# Minibinder replacements against the urease operon transcriptional activator

The target is the HTH araC/xylS-type domain of the *Escherichia coli* urease operon transcriptional activator.

Target sequence: QAITHLITQEPQKKWHLDDVAKALFTTPSTLRRHLNREGVSFRQLLLDVRMGMALNYLTFSNYSVFQISHRCGFGSNAYFCDVFKRKYNMTPSQFRLQ

Starting binder sequence: DDEIEIIEFKNEKYKKVTFKQEVRILKAADKIVKKASKKFGEKLKLLGLHFTPGGGYNIVYRIEDPKSPELNEKIKKEIEKDLKKAAKKILQ

This is the structural model for those sequences.
Amino acid sequence: QAITHLITQEPQKKWHLDDVAKALFTTPSTLRRHLNREGVSFRQLLLDVRMGMALNYLTFSNYSVFQISHRCGFGSNAYFCDVFKRKYNMTPSQFRLQ
Amino acid sequence: DDEIEIIEFKNEKYKKVTFKQEVRILKAADKIVKKASKKFGEKLKLLGLHFTPGGGYNIVYRIEDPKSPELNEKIKKEIEKDLKKAAKKILQ
């Protein structure tokens, strides 16, 4: 919960596990152990949070795919589209046309 | 100052949720957050939904300039109750 809260406040930040551990006043190994109990890596959690925000924008806003990739911290439109397609078997543009 | 709230909804009888079901839950969450916004007179905005590997969901929303922590908790419990009903119907 605390990790999701931090990421959501600054989705564009280049989050690394060490940054989150520092913000939560804990160590990376303690945090990694907690995430392992939850069955998720930090990288996957970060991606899942960003994807959830992106799907929300795709569904409810008029932001372009480019704007969404930037606002959610994906770094590039091409990367965002690639990850979205891997997860959902369609591009963000295809999703919107439905 | 705005406050971010997270509702973790756990599914006790886990199957992988389809993308179609995920979108239906997201749309239901939007309606539920808007309904709560109107009912309690607070400015609420859905920020996103993502699921966890265990078959649960995080629903994330924002409260703009909240009046009190007690009201925030009351709103959260109402949204959680309504989400459980909607998700149960969608995930059948």

All structures and outcomes here are model predictions, not experimental results.

## The first helix and the second strand

Under F19L, in the binder's first helix, predicted binding to the target is better. Leucine meets the same hydrophobic patch as phenylalanine: target L55, Y88, M90 and F95. The contacts alone do not explain the gain, though a smaller aliphatic side chain may fit more easily than a rigid ring. This candidate becomes the running best.

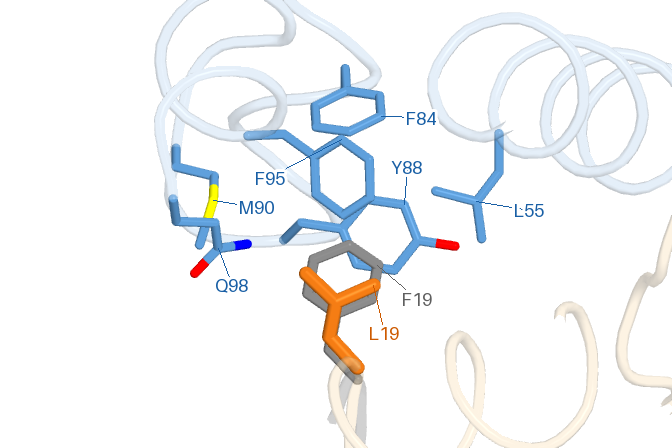
F19L beside target L55, Y88, M90 and F95, with the old side chain in gray, the new one in orange and target residues in blue. Dashes in these pictures mark polar contacts in a single prediction; the text counts only contacts that most of the models share.

G48T, in the second strand, is predicted to be unfavorable for binding. Glycine only grazes target G52 and N56, whereas threonine hydrogen-bonds to the backbone of target G52 and M53 and leans against M53. Despite new contacts elsewhere, binder L47 loses its backbone hydrogen bond to target N56, suggesting that the added bulk displaces the strand. Glycine stays.

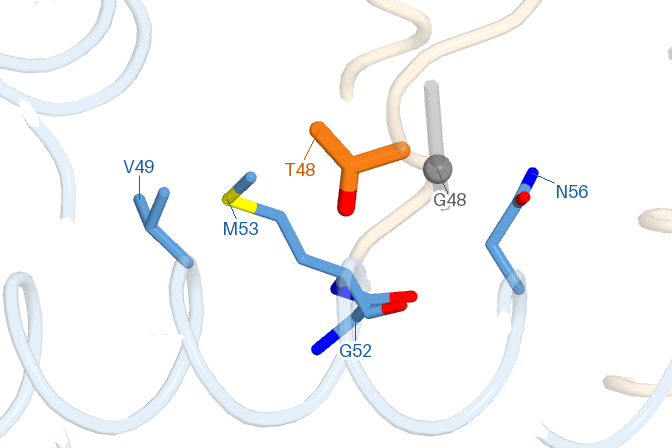
G48T beside target V49, G52, M53 and N56.

Computed binding strength for the N11D, L19F and H50Y variant is far lower than for the running best. Binder position 11, in the first strand, has no stable target contact either way. Tyrosine 50, in the second strand, keeps histidine's contacts with target D48 and V49 and adds a hydrogen bond to target T4. Undoing F19L probably contributes to the drop, but this candidate cannot apportion it. All three replacements are discarded.

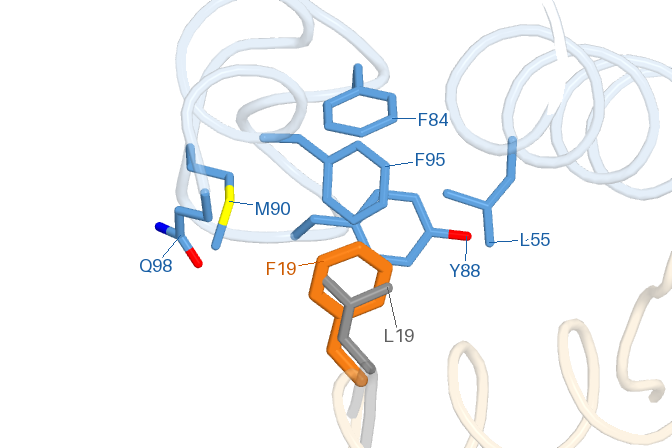
L19F beside target L55, Y88, M90 and F95.

## The strands and the loop

Under I4T, in the first strand, modelled binding is worse. Isoleucine lies across target H5, T8 and Q9. Threonine keeps the backbone hydrogen bond and contact with target H5 but no longer reaches the others, so lost nonpolar coverage is a likely cause. Isoleucine stays.

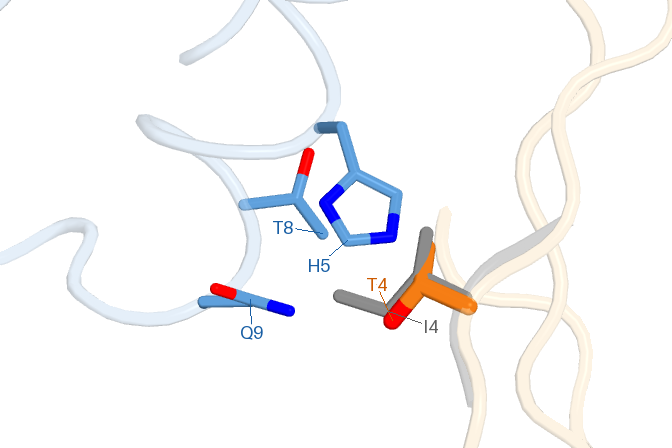
I4T beside target H5, T8 and Q9.

P53K, in a binder loop, is predicted to be neutral for binding. Proline rests against target V40, while lysine instead hydrogen-bonds to the backbone of target G39. The exchange appears roughly even, and the running best keeps proline.

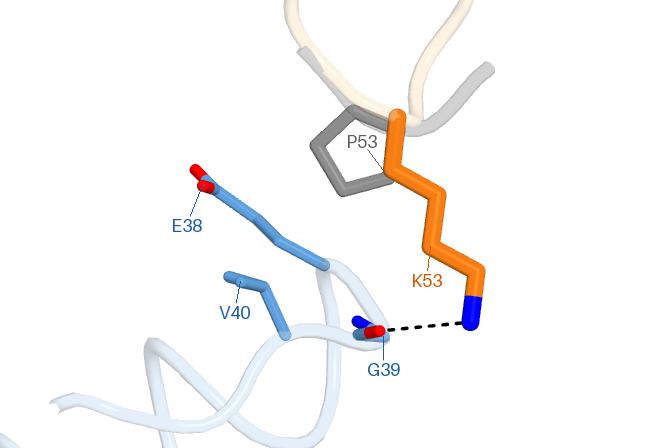
P53K beside target E38, G39 and V40.

Predicted binding strength for the I4Q variant is probably lower than for the running best. Glutamine retains the strand's backbone hydrogen bond and adds hydrogen bonds to target T8 and the backbone of target H5, but gives up isoleucine's close fit against target H5 and Q9. As with threonine, a polar side chain seems a poor substitute here. The replacement is dropped.

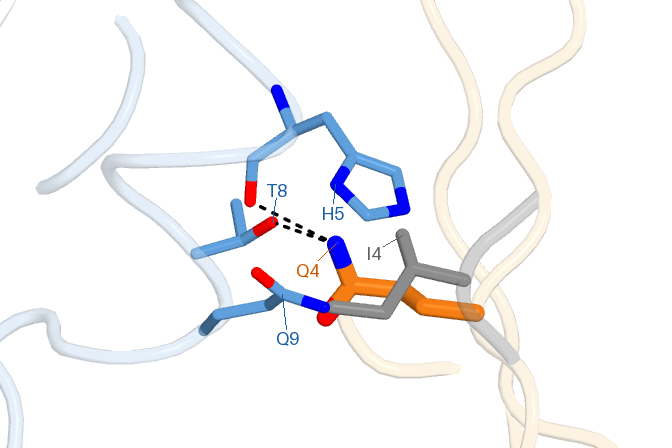
I4Q beside target H5, T8 and Q9.

Under L47Y, in the second strand, computed binding is essentially unaffected. The backbone hydrogen bond to target N56 persists, and tyrosine adds contact with target T8. Binder I4 meanwhile loses touch with target Q9, which may offset the addition. Leucine stays.

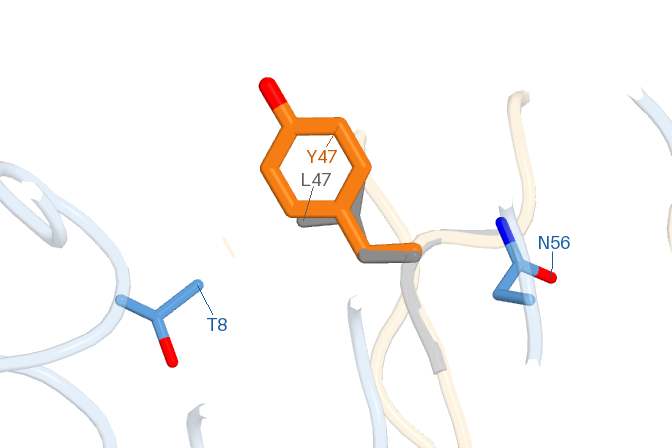
L47Y beside target T8 and N56.

I6V, in the first strand, is predicted to be slightly favorable for binding. Valine preserves the contacts with target Q1, T4 and H5 and gains a backbone hydrogen bond to Q1. Elsewhere, binder K10 forms a salt bridge with target E38, and binder V60 meets target T8. The shorter, still β-branched side chain may let the sheet settle closer. I6V joins F19L in the running best.

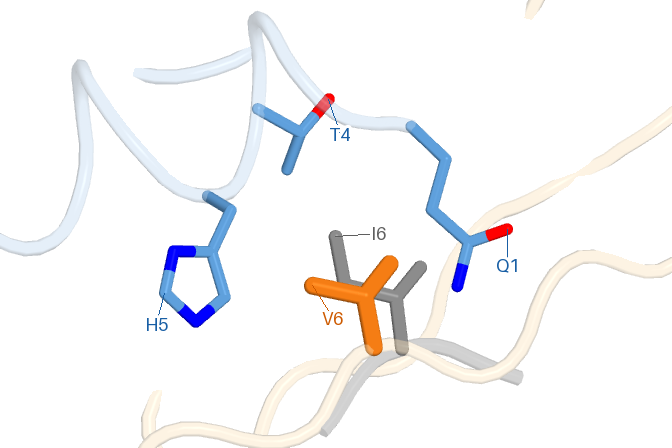
I6V beside target Q1, T4 and H5.

## The sheet and the helix face

Modelled binding strength for the V6L, L26I and L49S variant is lower than for the running best. Leucine 6 loses contact with target H5 and the backbone hydrogen bond to target Q1. In the first helix, isoleucine 26 keeps target L55 and F60 but loses T59. Binder position 49, in the second strand, only brushes target G52 either way, while its neighbor L47 loses the backbone bond to target N56. Any of these changes could matter, and none is kept.

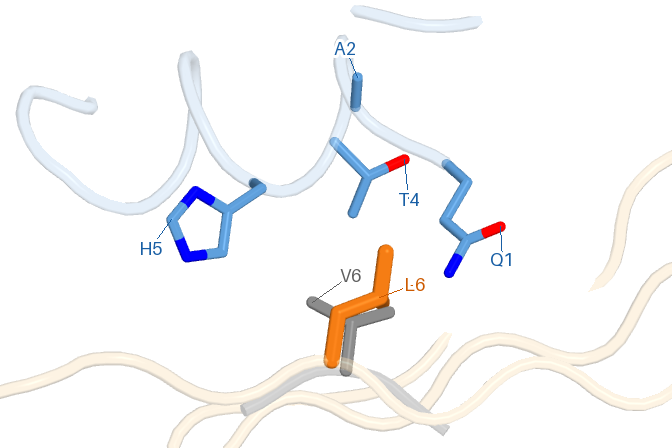
V6L beside target Q1, T4 and H5.

Under F9I, D30N and V60M together, predicted binding is better. Binder position 9, in the first strand, makes no lasting target contact before or after. Asparagine 30, in the first helix, touches target F60 as aspartate does, but without the charge. In the third strand, methionine 60 extends valine's contact with target T8 to target T4. Binder L26 also reaches target N56, and binder H50 trades a close contact with target T4 for a hydrogen bond. No single replacement can take the credit, and all three enter the running best.

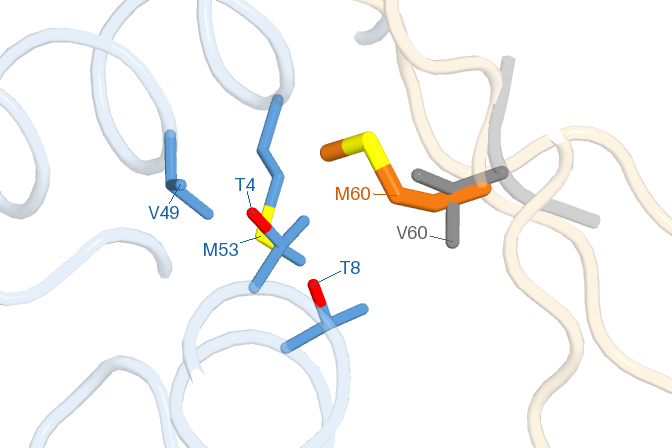
V60M beside target T4, T8, V49 and M53.

The combination of L19M, K27I and L46T is predicted to be unfavorable for binding. In the first helix, methionine 19 loses target L55, and isoleucine 27 keeps target F60 but loses T59. Threonine 46, in the second strand, preserves the backbone hydrogen bond to target N56. Binder E22 also parts from target L55, and binder I4 from target H5. Thinner coverage by the helix is a plausible cause, and the running best is unchanged.

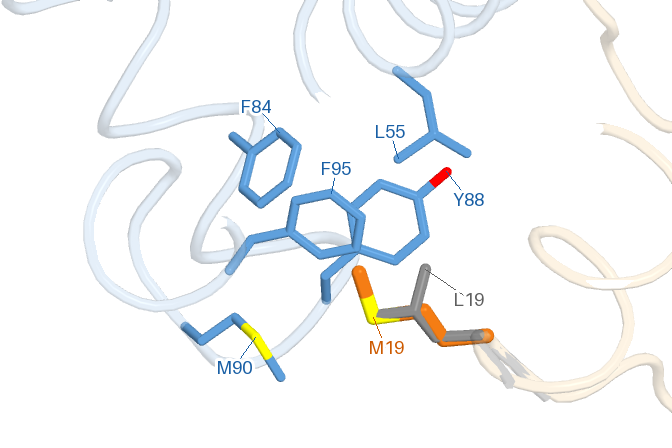
L19M beside target L55, Y88, M90 and F95.

Expected binding strength for the V6T, L46H and L47H variant is far lower than for the running best. Threonine 6 keeps target T4 and H5 but loses Q1. Binder positions 46 and 47 both lose their backbone hydrogen bonds to target N56, although histidine 46 forms a different hydrogen bond to it and histidine 47 touches target T8 and M53. Together, these more polar side chains may unseat the sheet. All are discarded.

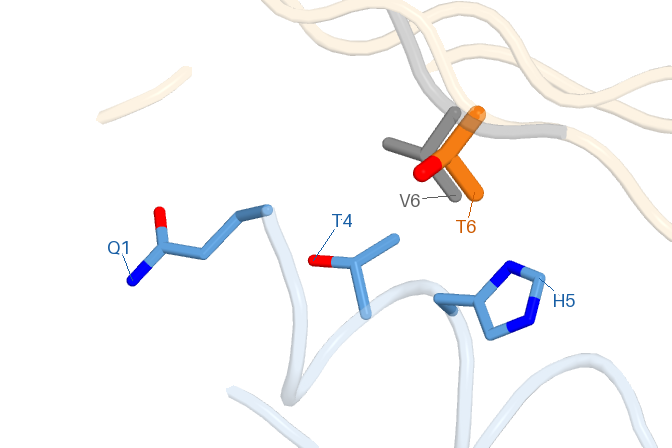
V6T beside target Q1, T4 and H5.

## Around target T4 and Y88

Under H50Y alone, predicted binding is slightly worse. Tyrosine keeps histidine's hydrogen bond to target T4 and contacts with target D48 and V49, and also presses against target T4 and L45. However, binder I4 loses its hold on target H5, whose backbone-mediated bond with the binder shifts to V6. The larger ring may nudge the sheet out of position. Histidine stays.

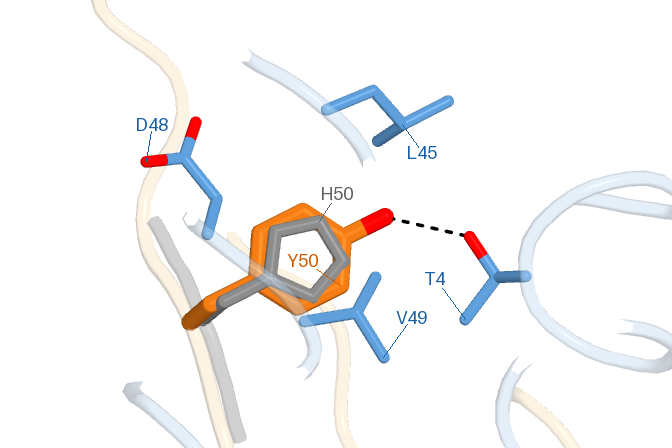
H50Y beside target T4, L45, D48 and V49.

The combination of E22H, N30Q and Y57M is computed to be neutral for binding. Histidine 22, in the first helix, keeps target L55 but loses glutamate's contact and hydrogen bond with target Y88. Glutamine 30 still meets target F60, and binder position 57, in the third strand, has no stable target contact either way. A new backbone hydrogen bond between binder G54 and target E38 may compensate for the losses. The candidate is not carried forward.

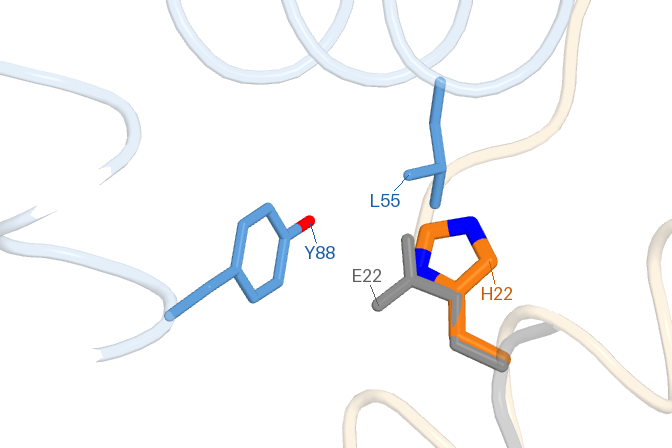
E22H beside target L55 and Y88.

Predicted binding strength for the E22M variant seems level with the running best. Methionine lies against target L55 and Y88 as glutamate does, but without the hydrogen bond to Y88. That bond therefore appears dispensable, in keeping with the previous candidate. Glutamate stays.

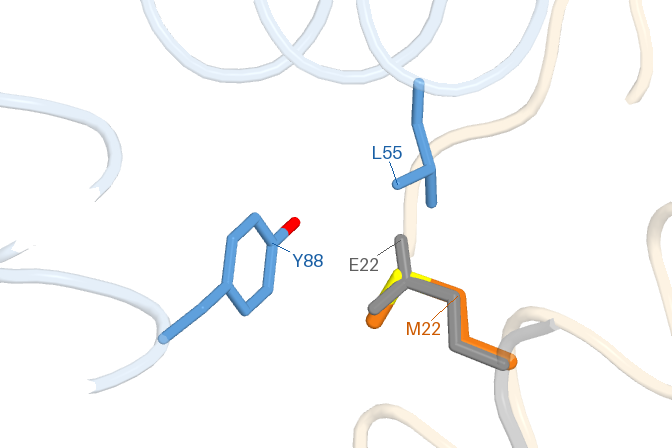
E22M beside target L55 and Y88.

Under M60T, modelled binding is about the same. Threonine keeps target T8 but no longer reaches target T4, and binder H50 exchanges its hydrogen bond to that residue for a simple contact. This suggests that the earlier gain from F9I, D30N and V60M does not depend on methionine's reach. Methionine stays.

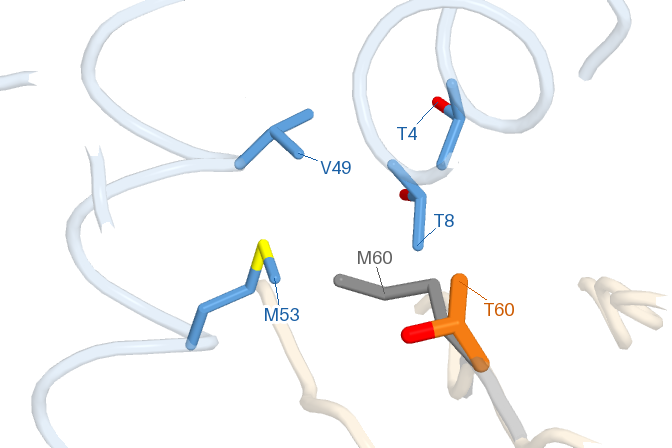
M60T beside target T4, T8, V49 and M53.

## The whole interface

The best design overall carries I6V, F9I, F19L, D30N and V60M. It is predicted to bind far better than the starting design, and its interface is modelled with confidence.

Final binder sequence: DDEIEVIEIKNEKYKKVTLKQEVRILKAANKIVKKASKKFGEKLKLLGLHFTPGGGYNIMYRIEDPKSPELNEKIKKEIEKDLKKAAKKILQ

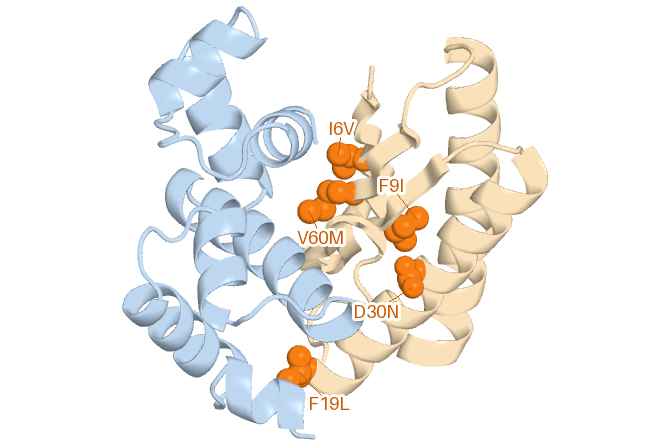
The final complex, with the target in pale blue, the binder in pale orange and the side chains that differ from the start as orange spheres.

The predictions favor a binder helix that covers the target's hydrophobic surface. At binder position 19, facing target L55, Y88, M90 and F95, leucine is preferred to phenylalanine. Binder V23 adds contact with target F95, binder L26 and K27 cover target T59 and F60, and binder N30 also meets F60.

On the sheet, the predictions favor β-branched hydrophobic side chains along the target's N-terminal stretch: isoleucine at binder position 4 and, by a slight margin, valine at 6. They also favor glycine over threonine at 48 and, slightly, histidine over tyrosine at 50. The backbone hydrogen bonds from binder L46 and L47 to target N56 appear worth preserving, since every candidate that loses either fares worse, though always alongside other changes. Binder positions 22, 53 and 60 tolerate the alternatives tried, and 47 accepts tyrosine.

The predictions argue against polar side chains at binder position 4, added bulk at 48, and making 6, 46 and 47 polar together. Extra hydrogen bonds or contacts tend to bring no predicted gain when they cost existing nonpolar contact or backbone bonds.